Scientist: The target is a bacterial protein containing a response regulatory domain, and the site in question is a patch of helices and adjoining loops. The binder is a nanobody, numbered sequentially along its chain.

Target sequence: MKINEDVLLSIPNLLLGEHIKVSLNATGYEVEHVEPKDVPERISEKKWDFVIVDLGAQNPKSIDKFPDLPQSIKTIGLVTHRDARIIPVWKKKGFNCVFRADFFNDPGKFLFPEDG

Starting binder: QVQLQESGGGLVQAGGSLRLSCAASGNVSRIFISGWYRQAPGKEREFVASIPNSGRTNYADSVKGRFTISRDNAKNTVYLQMNSLKPEDTAVYYCAVLYRYSRFDDDETDYWGQGTQVTVSS

This is the structural model for those sequences.
Amino acid sequence: MKINEDVLLSIPNLLLGEHIKVSLNATGYEVEHVEPKDVPERISEKKWDFVIVDLGAQNPKSIDKFPDLPQSIKTIGLVTHRDARIIPVWKKKGFNCVFRADFFNDPGKFLFPEDG
Amino acid sequence: QVQLQESGGGLVQAGGSLRLSCAASGNVSRIFISGWYRQAPGKEREFVASIPNSGRTNYADSVKGRFTISRDNAKNTVYLQMNSLKPEDTAVYYCAVLYRYSRFDDDETDYWGQGTQVTVSS
């Protein structure tokens, strides 16, 4: 049971996005999937307990529209090597940047680190 | 660069069982998550189950406890064992995989099968 554990999820890949959403729902999180274009506004509209955003799907010009987020392991930004030059900018915004490939191979490592 | 072929669908009475198979061919070493979706007439395609290369399998609430996803890596085949079938399970079932050309690339592609019909009569 949970009620006050809200998650912003923005992973546009259908298979991965649904896999992560269902995994989080099963542990009691209330998950809202947000399209990439809507993330800058939606992330500011609510206090989120968990944020998981595929930063590779974000328009780089939208970085300035993101608020400065508190540094947190629960604010996860998925990145690829193509994002190398902008990773420091995303980190400065408050994202804990994680390679998408590492996340995809073992999402529980990053979502539930206390369990293992 | 990956082809998927579903099989195992058919007509079954409520309470019955079916096992769906999704055989993958081509460059299968680049698949890192596989899953099943279904689409009933007039409805949106919905998630059923997923199995990553490592970690936890996941299920939609509507099928949890009745359906089991599994994988045979030697045959490059993903299965969906469907037990205690209900008329509400009637749909076209699609296999899908997430495929990546390299570890460091965001040009990943979803490959989808053509679908296999499951019809559950009351």
């Amino acid at each position: 049971m949970k009620i006050n554990e809200d998650v912003l999820l923005s992973i546009p890949n259908l298979l991965l996005g649904e896999h992560i959403k269902v995994s989080l729902n099963a542990t009691g999180y209330e998950v809202e999937h947000v399209e990439p274009k809507d993330v800058p506004e939606r992330i500011s509209e609510k206090k989120w307990d968990f944020v998981i955003v595929d930063l590779g799907a974000q328009n780089p010009k939208s970085i300035d529209k993101f608020p400065d987020l508190p540094q947190s392991i629960k604010t996860i930004g998925l990145v690829t090597h193509r994002d190398a030059r902008i990773i420091p900018v995303w980190k400065k915004k408050g994202f804990n940047c994680v390679f998408r490939a590492d996340f995809f191979n073992d999402p529980g490592k990053f979502l539930f680190p206390e369990d293992g | 660069q990956v082809q998927l072929q579903e099989s195992g669908g058919g007509l079954v009475q409520a309470g019955g069982s079916l096992r769906l198979s999704c055989a993958a061919s081509g460059n299968v070493s680049r698949i890192f998550i596989s899953g099943w979706y279904r689409q009933a007439p007039g409805k949106e395609r919905e998630f059923v189950a997923s199995i990553p290369n490592s970690g936890r399998t996941n299920y939609a609430d509507s099928v949890k406890g009745r359906f089991t996803i599994s994988r045979d890596n030697a045959k490059n085949t993903v299965y969906l064992q469907m037990n205690s079938l209900k008329p509400e399970d009637t749909a076209v079932y699609y296999c899908a995989v997430l495929y990546r050309y390299s570890r460091f690339d965001d040009d990943e592609t979803d490959y989808w099968g053509q679908g296999t019909q499951v019809t559950v009569s009351s």

Colleague: All the structures and binding effects here come from computational prediction, with no laboratory measurement behind them. The starting binder has no reliable placement on the target.

Scientist: Then its residues have no contacts we can trust. True or false: the binder swaps N58->H/R100->Y, in CDR2 and CDR3, would boost affinity.

Colleague: False; predicted affinity goes down. The placement is still uncertain, so contacts can't explain why.

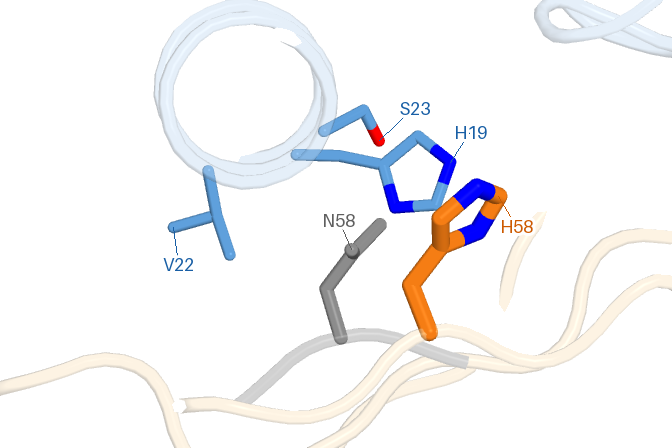
Binder swap N58->H near target H19, V22 and S23, with the old side chain gray, the new one orange and target residues blue. Here and below, any dashes link polar atoms that lie close in one sampled model; the text follows the consensus of the predictions, so the two can differ.

Scientist: Back on the starting binder, evaluate I33->V/G35->P, at two CDR1 positions with no known partners.

Colleague: Computed affinity decreases, again without a settled pose. Proline may distort the strand at the end of the loop, but the two swaps can't be separated.

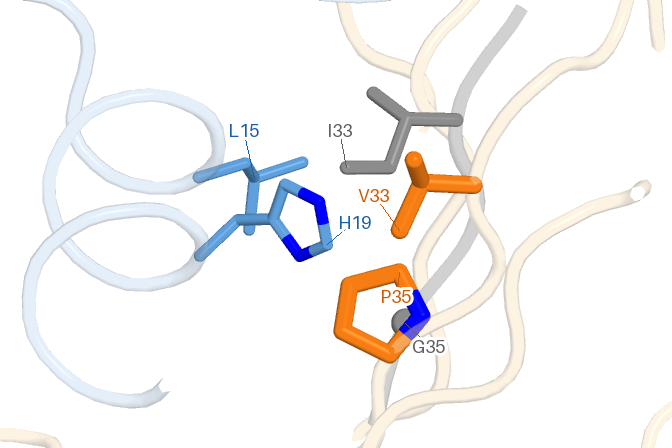
Binder swaps I33->V/G35->P, with target L15 and H19.

Scientist: Tell me if S54->P/D105->S, in the still unplaced CDR2 and CDR3, compromises binding.

Colleague: No, modelled binding is about the same. No dependable interface emerges, and the start remains the running best.

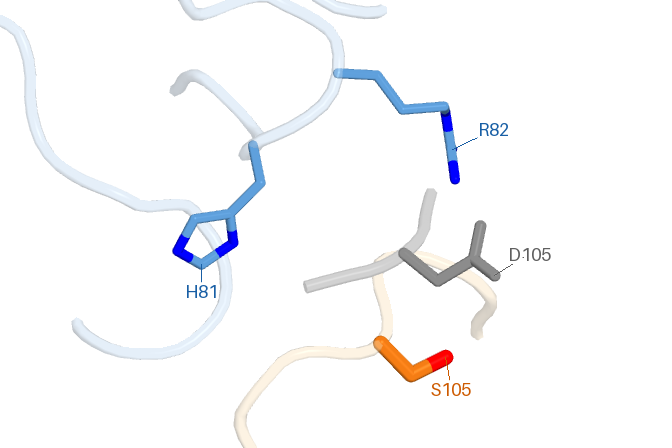
Binder swap D105->S, with target H81 and R82.

Scientist: Would A96->W, at the base of CDR3, likely compromise the binder's hold?

Colleague: Yes, a weaker hold is predicted. Tryptophan may be too bulky for an alanine's space, though there is no trustworthy pose to check that against.

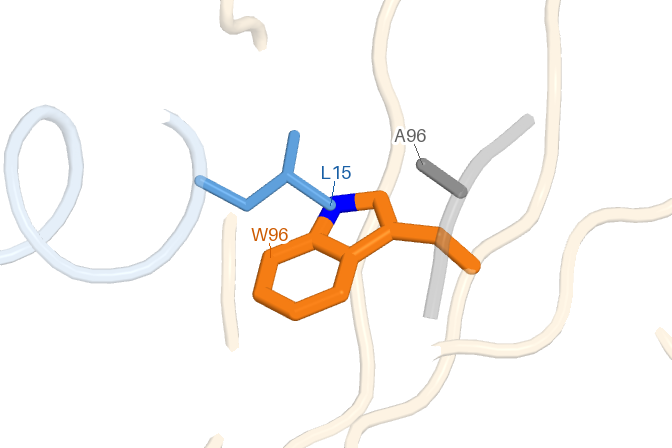
Binder swap A96->W, with target L15.

Scientist: Determine whether G35->L/P52->M, in CDR1 and CDR2, retains, exceeds or falls short of the running best's binding.

Colleague: It falls short in the prediction. Both side chains grow, but with the binder's position unresolved, the cause is unclear.

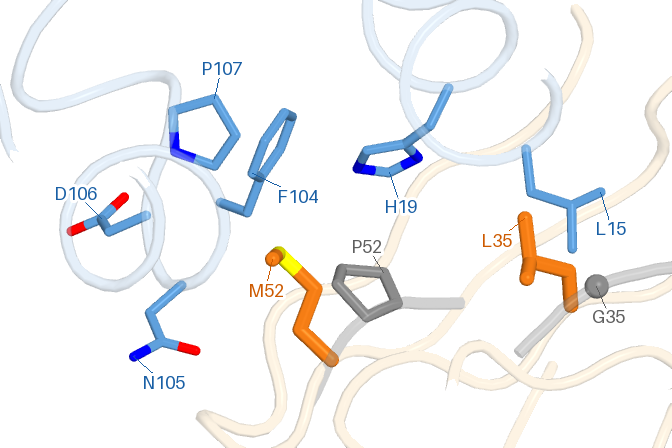
Binder swaps G35->L/P52->M, with target L15, H19, F104 and P107.

Scientist: Does N58->Y/Y59->M, at neighboring CDR2 positions, compromise recognition of the target?

Colleague: No, predicted recognition is essentially unaffected. There are still no reliable contacts to interpret, and neither swap is kept.

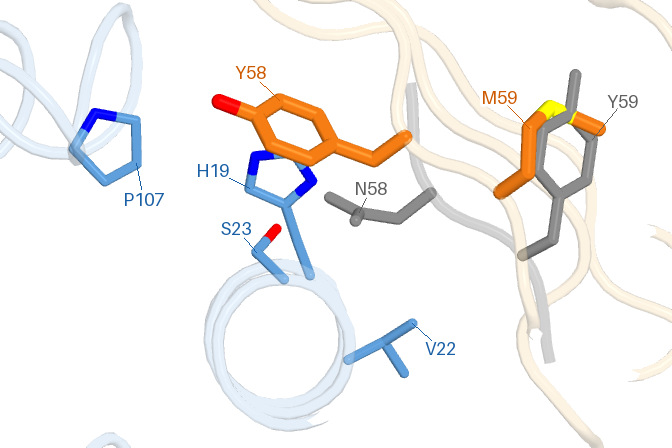
Binder swaps N58->Y/Y59->M, with target H19, V22, S23 and P107.

Scientist: R56->Y/D110->N replaces two charged residues without established partners, in CDR2 and CDR3. True or false: it would boost affinity.

Colleague: True, predicted affinity goes up, and this design becomes the running best, with a defined pose. Binder N110 hydrogen-bonds to target N13, while Y56 only grazes target H19. Removing either charge may make the surface easier to bury.

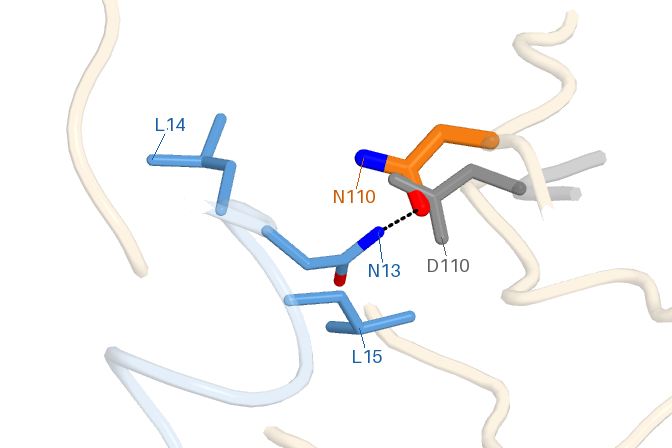
Binder swap D110->N, with target N13, L14 and L15.

Scientist: In that pose, binder P52 rests on target H19. Binder N58 hydrogen-bonds to target H19 and S23 and lies against V22. Evaluate P52->L/N58->Y.

Colleague: Modelled affinity decreases sharply, and the pose becomes uncertain again. The larger side chains probably disrupt CDR2's close fit against this helix, although either could be responsible.

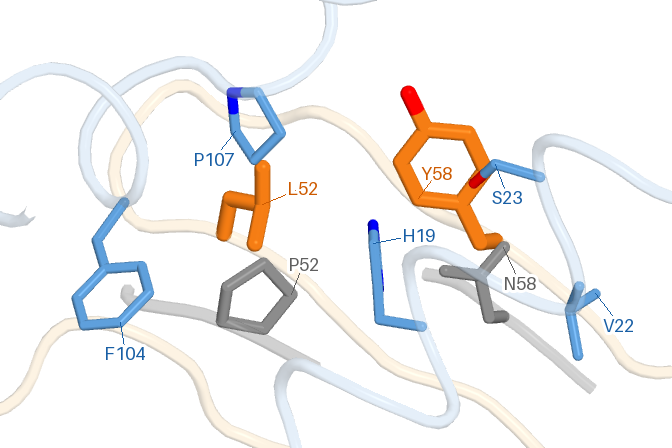
Binder swaps P52->L/N58->Y, with target H19, V22, S23 and P107.

Scientist: In CDR3, D105 touches target T80, and E108 forms a salt bridge with target R100. Tell me if D105->S/E108->A compromises binding.

Colleague: It doesn't; predicted binding is far stronger, and both swaps carry forward. Binder A108 packs against target F104, while S105 brushes target T80 and R82. Binder I33, S54 and L98 gain contacts with target H19, D106 and F104, respectively. A small nonpolar residue may let the loop settle onto the aromatic ring, outweighing the lost salt bridge, but neither swap is isolated here.

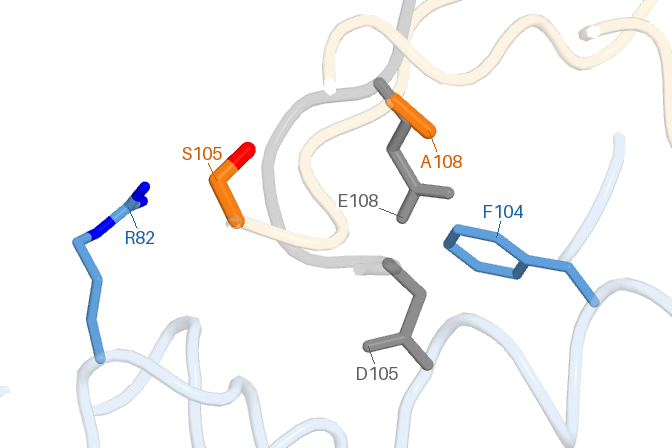
Binder swaps D105->S/E108->A, with target R82 and F104 and the old binder overlaid on the new pose.

Scientist: Binder F32 in CDR1 lies against target F104 and N105. Binder N110 hydrogen-bonds to target N13 and the L15 backbone. Would F32->I/N110->I likely compromise the hold?

Colleague: Unlikely; the computed hold stays about the same, so the running best stands. Binder I32 keeps only target F104, I110 packs against target N13, L14 and L15, and binder R100 picks up target A101, F104 and N105. These gains may offset the lost hydrogen bonds.

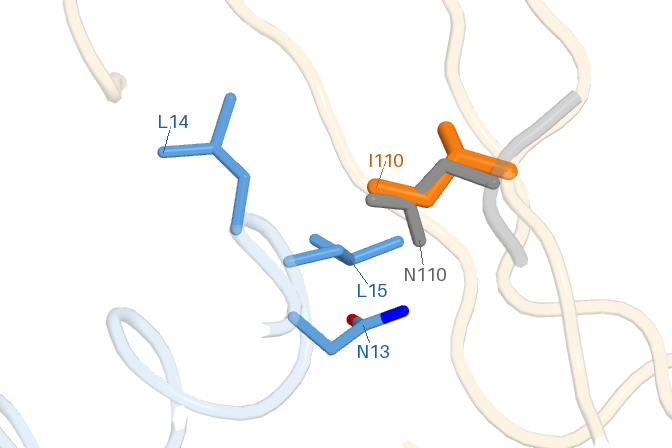
Binder swap N110->I, with target N13, L14 and L15.

Scientist: Binder D106 in CDR3 contacts target T80 and R100 and hydrogen-bonds to H81. Determine whether D106->L retains, exceeds or falls short of the running best's binding.

Colleague: It is predicted to fall far short. The leucine touches target T80 and R82, and its backbone bonds to target R100, but binder L98 loses target L16. A greasy side chain probably suits this arginine-lined patch less than an acid does.

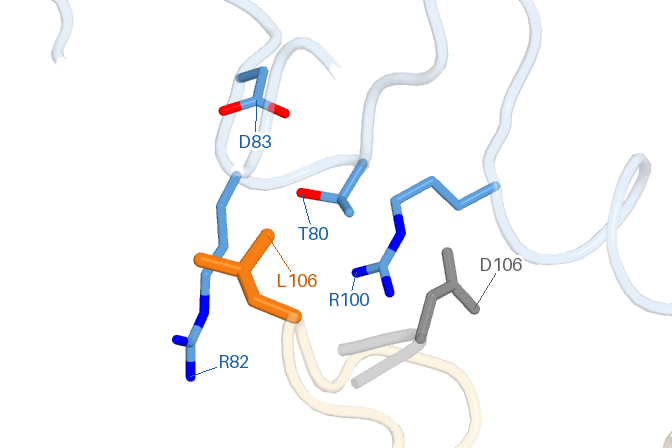
Binder swap D106->L, with target T80, R82 and R100 and the old binder overlaid on the new pose.

Scientist: Does D106->S, replacing that same aspartate beside target T80, H81 and R100, compromise recognition?

Colleague: Yes, modelled recognition is compromised. The serine touches target T80 and hydrogen-bonds to R82 and, through its own backbone, to target R100. Binder I33 loses target H19, and L98 loses target L16. Hydrogen bonding apparently doesn't replace the negative charge.

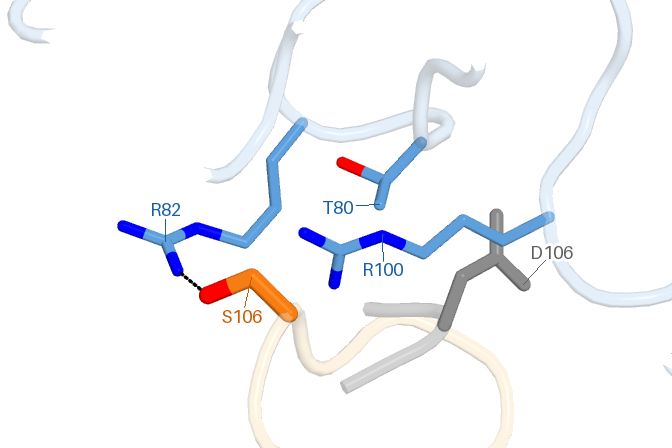
Binder swap D106->S, with target T80, R82 and R100 and the old binder overlaid on the new pose.

Scientist: Next to that aspartate, binder D107 forms salt bridges with target R82 and R100. True or false: D106->N/D107->E would boost affinity.

Colleague: False; expected affinity goes down. Binder N106 touches only target T80, and E107 bridges only to target R82. Binder Y37 gains target E18, while I33 and L98 lose target H19 and L16, respectively. Losing a charge may be the cause, though this pair alone can't show it.

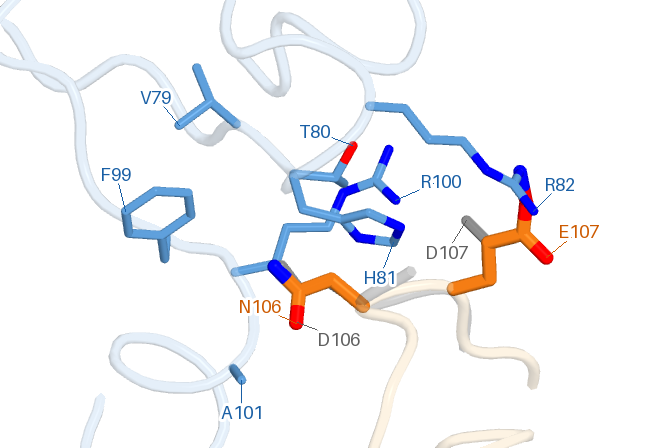
Binder swaps D106->N/D107->E, with target T80, H81, R82 and R100.

Scientist: Evaluate D107->E alone, lengthening the acid that bridges target R82 and R100.

Colleague: Predicted affinity increases, making this the running best. Both salt bridges persist. Binder L98 gains target N13, binder F104 meets target R82, and the S105 backbone bonds to target R100. Binder I33 loses target H19, and binder D106 gives up target T80 and H81, so those contacts seem dispensable. The extra reach probably lets CDR3 sit better. This also points to D106->N as the liability in the previous pair.

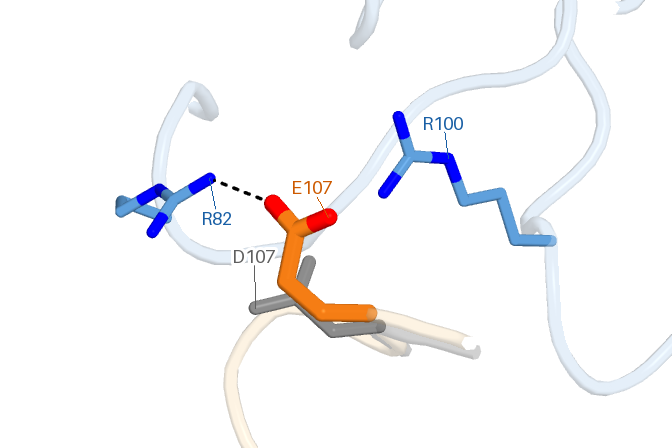
Binder swap D107->E, with target R82 and R100.

Scientist: Binder I33 now nestles against target L15 and L16. Tell me if I33->P compromises binding.

Colleague: Yes, severely, according to the prediction. Proline makes no lasting contact. Despite gains elsewhere, including binder F32 against target P107, CDR2 loosens: P52 leaves target P107, and N53 and S54 lose their hydrogen bonds to target N105. Proline likely both removes hydrophobic packing and reshapes the backbone.

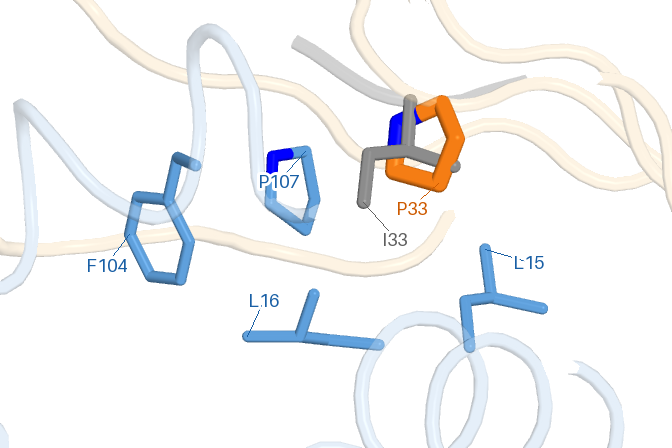
Binder swap I33->P, with target L15, L16, F104 and P107.

Scientist: Binder S54 bonds backbone to backbone with target N105 and rests on target D106, which binder G55 just skims. Would S54->T/G55->M likely compromise the hold?

Colleague: Yes, the modelled hold is far weaker. Binder T54 scarcely reaches target N105, and M55 finds no stable partner. Binder F32 and N53 lose target N105, and P52 loses target P107, although binder Y37 and R100 gain contacts. This turn may need small residues or glycine's flexibility.

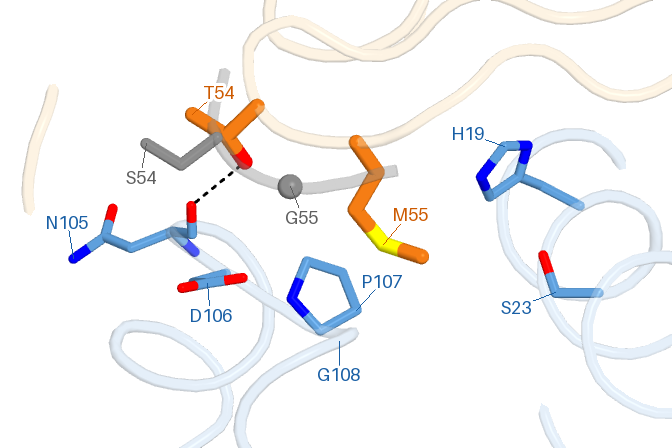
Binder swaps S54->T/G55->M, with target N105, D106 and P107.

Scientist: Take just that glycine, with its faint touch on target D106. Determine whether G55->Y retains, exceeds or falls short of the running best's binding.

Colleague: Computed binding falls far short. The tyrosine packs against target H19 and P107, and binder Y56 and Y37 gain hydrogen bonds. Yet binder P52 again loses target P107, and N53 and S54 lose their bonds to target N105. Added packing apparently can't repay disturbing the turn.

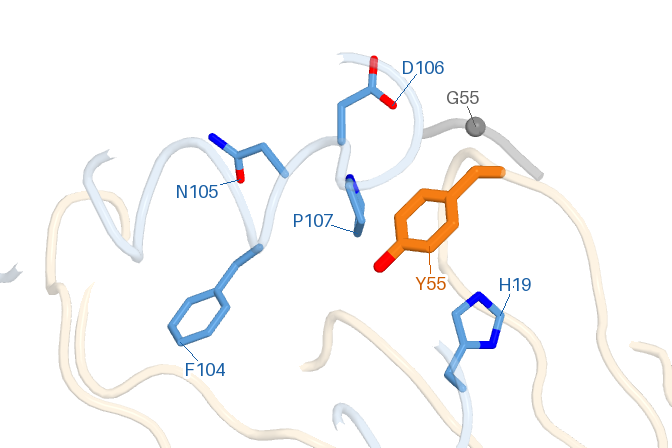
Binder swap G55->Y, with target H19, N105, D106 and P107.

Scientist: Binder D106 now contacts target R100 and A101, bonding to the latter's backbone, while E107 bridges target R82 and R100. Does D106->I/E107->Q compromise recognition?

Colleague: Yes, predicted recognition suffers greatly. Binder I106 keeps the packing and makes a backbone bond to target R100, but Q107 only grazes target N13 and R100. The salt bridges vanish, along with the same CDR2 contacts to target N105 and P107. Neutralizing both acids probably leaves the arginines poorly compensated.

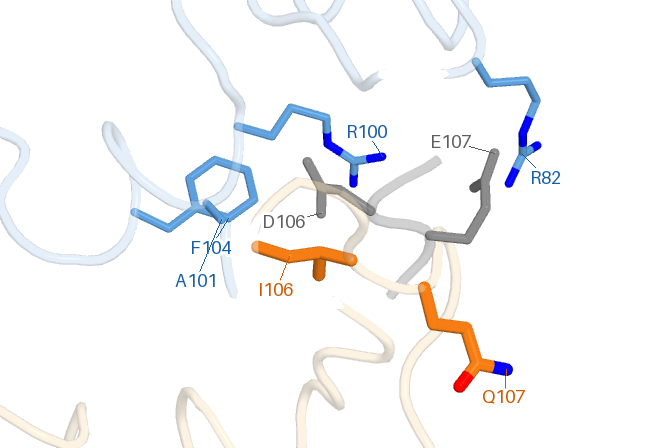
Binder swaps D106->I/E107->Q, with target R82, R100 and A101.

Scientist: Binder S34 in CDR1 lightly touches target L15, and N110 hydrogen-bonds to target N13 and the backbones of L14 and L15. True or false: S34->K/N110->E would boost affinity.

Colleague: False; modelled affinity goes down. Binder K34 still hardly meets target L15. Binder E110 rests on target L14 and keeps the L15 bond but loses the others. Contacts shift elsewhere too, with binder I33 trading target L16 for H19. Placing charges beside these leucines may be costly, though the blame can't be divided.

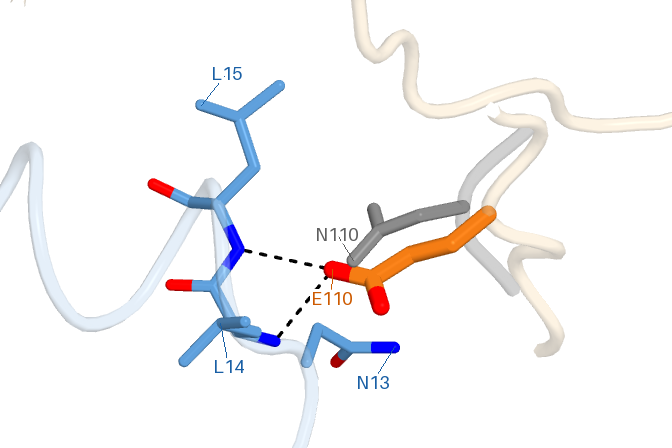
Binder swap N110->E, with target N13, L14 and L15.

Scientist: Which design is best overall?

Colleague: The one carrying R56->Y/D105->S/D107->E/E108->A/D110->N. It is predicted to bind far better than the start, with a confidently modelled interface.

Final binder: QVQLQESGGGLVQAGGSLRLSCAASGNVSRIFISGWYRQAPGKEREFVASIPNSGYTNYADSVKGRFTISRDNAKNTVYLQMNSLKPEDTAVYYCAVLYRYSRFSDEATNYWGQGTQVTVSS

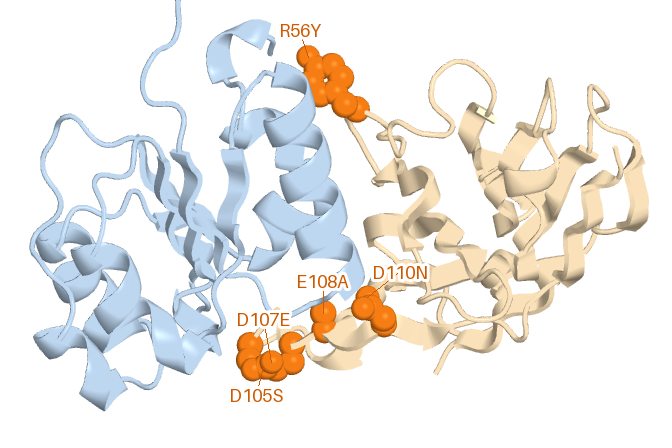
The final complex, with the target pale blue, the binder pale orange and side chains that differ from the start as orange spheres.

Scientist: So what does this target want from a binder?

Colleague: The predictions favor acids facing target R82 and R100: aspartate at binder position 106 and the longer glutamate at 107. Beside them, they favor the small, uncharged pair S105 and A108, with the alanine against target F104.

The target's L14, L15 and L16 are best met by hydrophobic side chains, here binder I33 and L98 plus framework Y37 and W112. Binder position 110 seems to prefer a neutral residue, either asparagine for hydrogen bonds or possibly isoleucine for packing.

In CDR2, the predictions favor P52 and N58 against target H19, with Y56 on target F112, and an intact N53, S54 and G55 turn holding target N105. They argue against proline at binder position 33, bulk at 55, enlarging 52 and 58 together, and removing the acidic pair's charge, even when the replacement adds contacts of its own.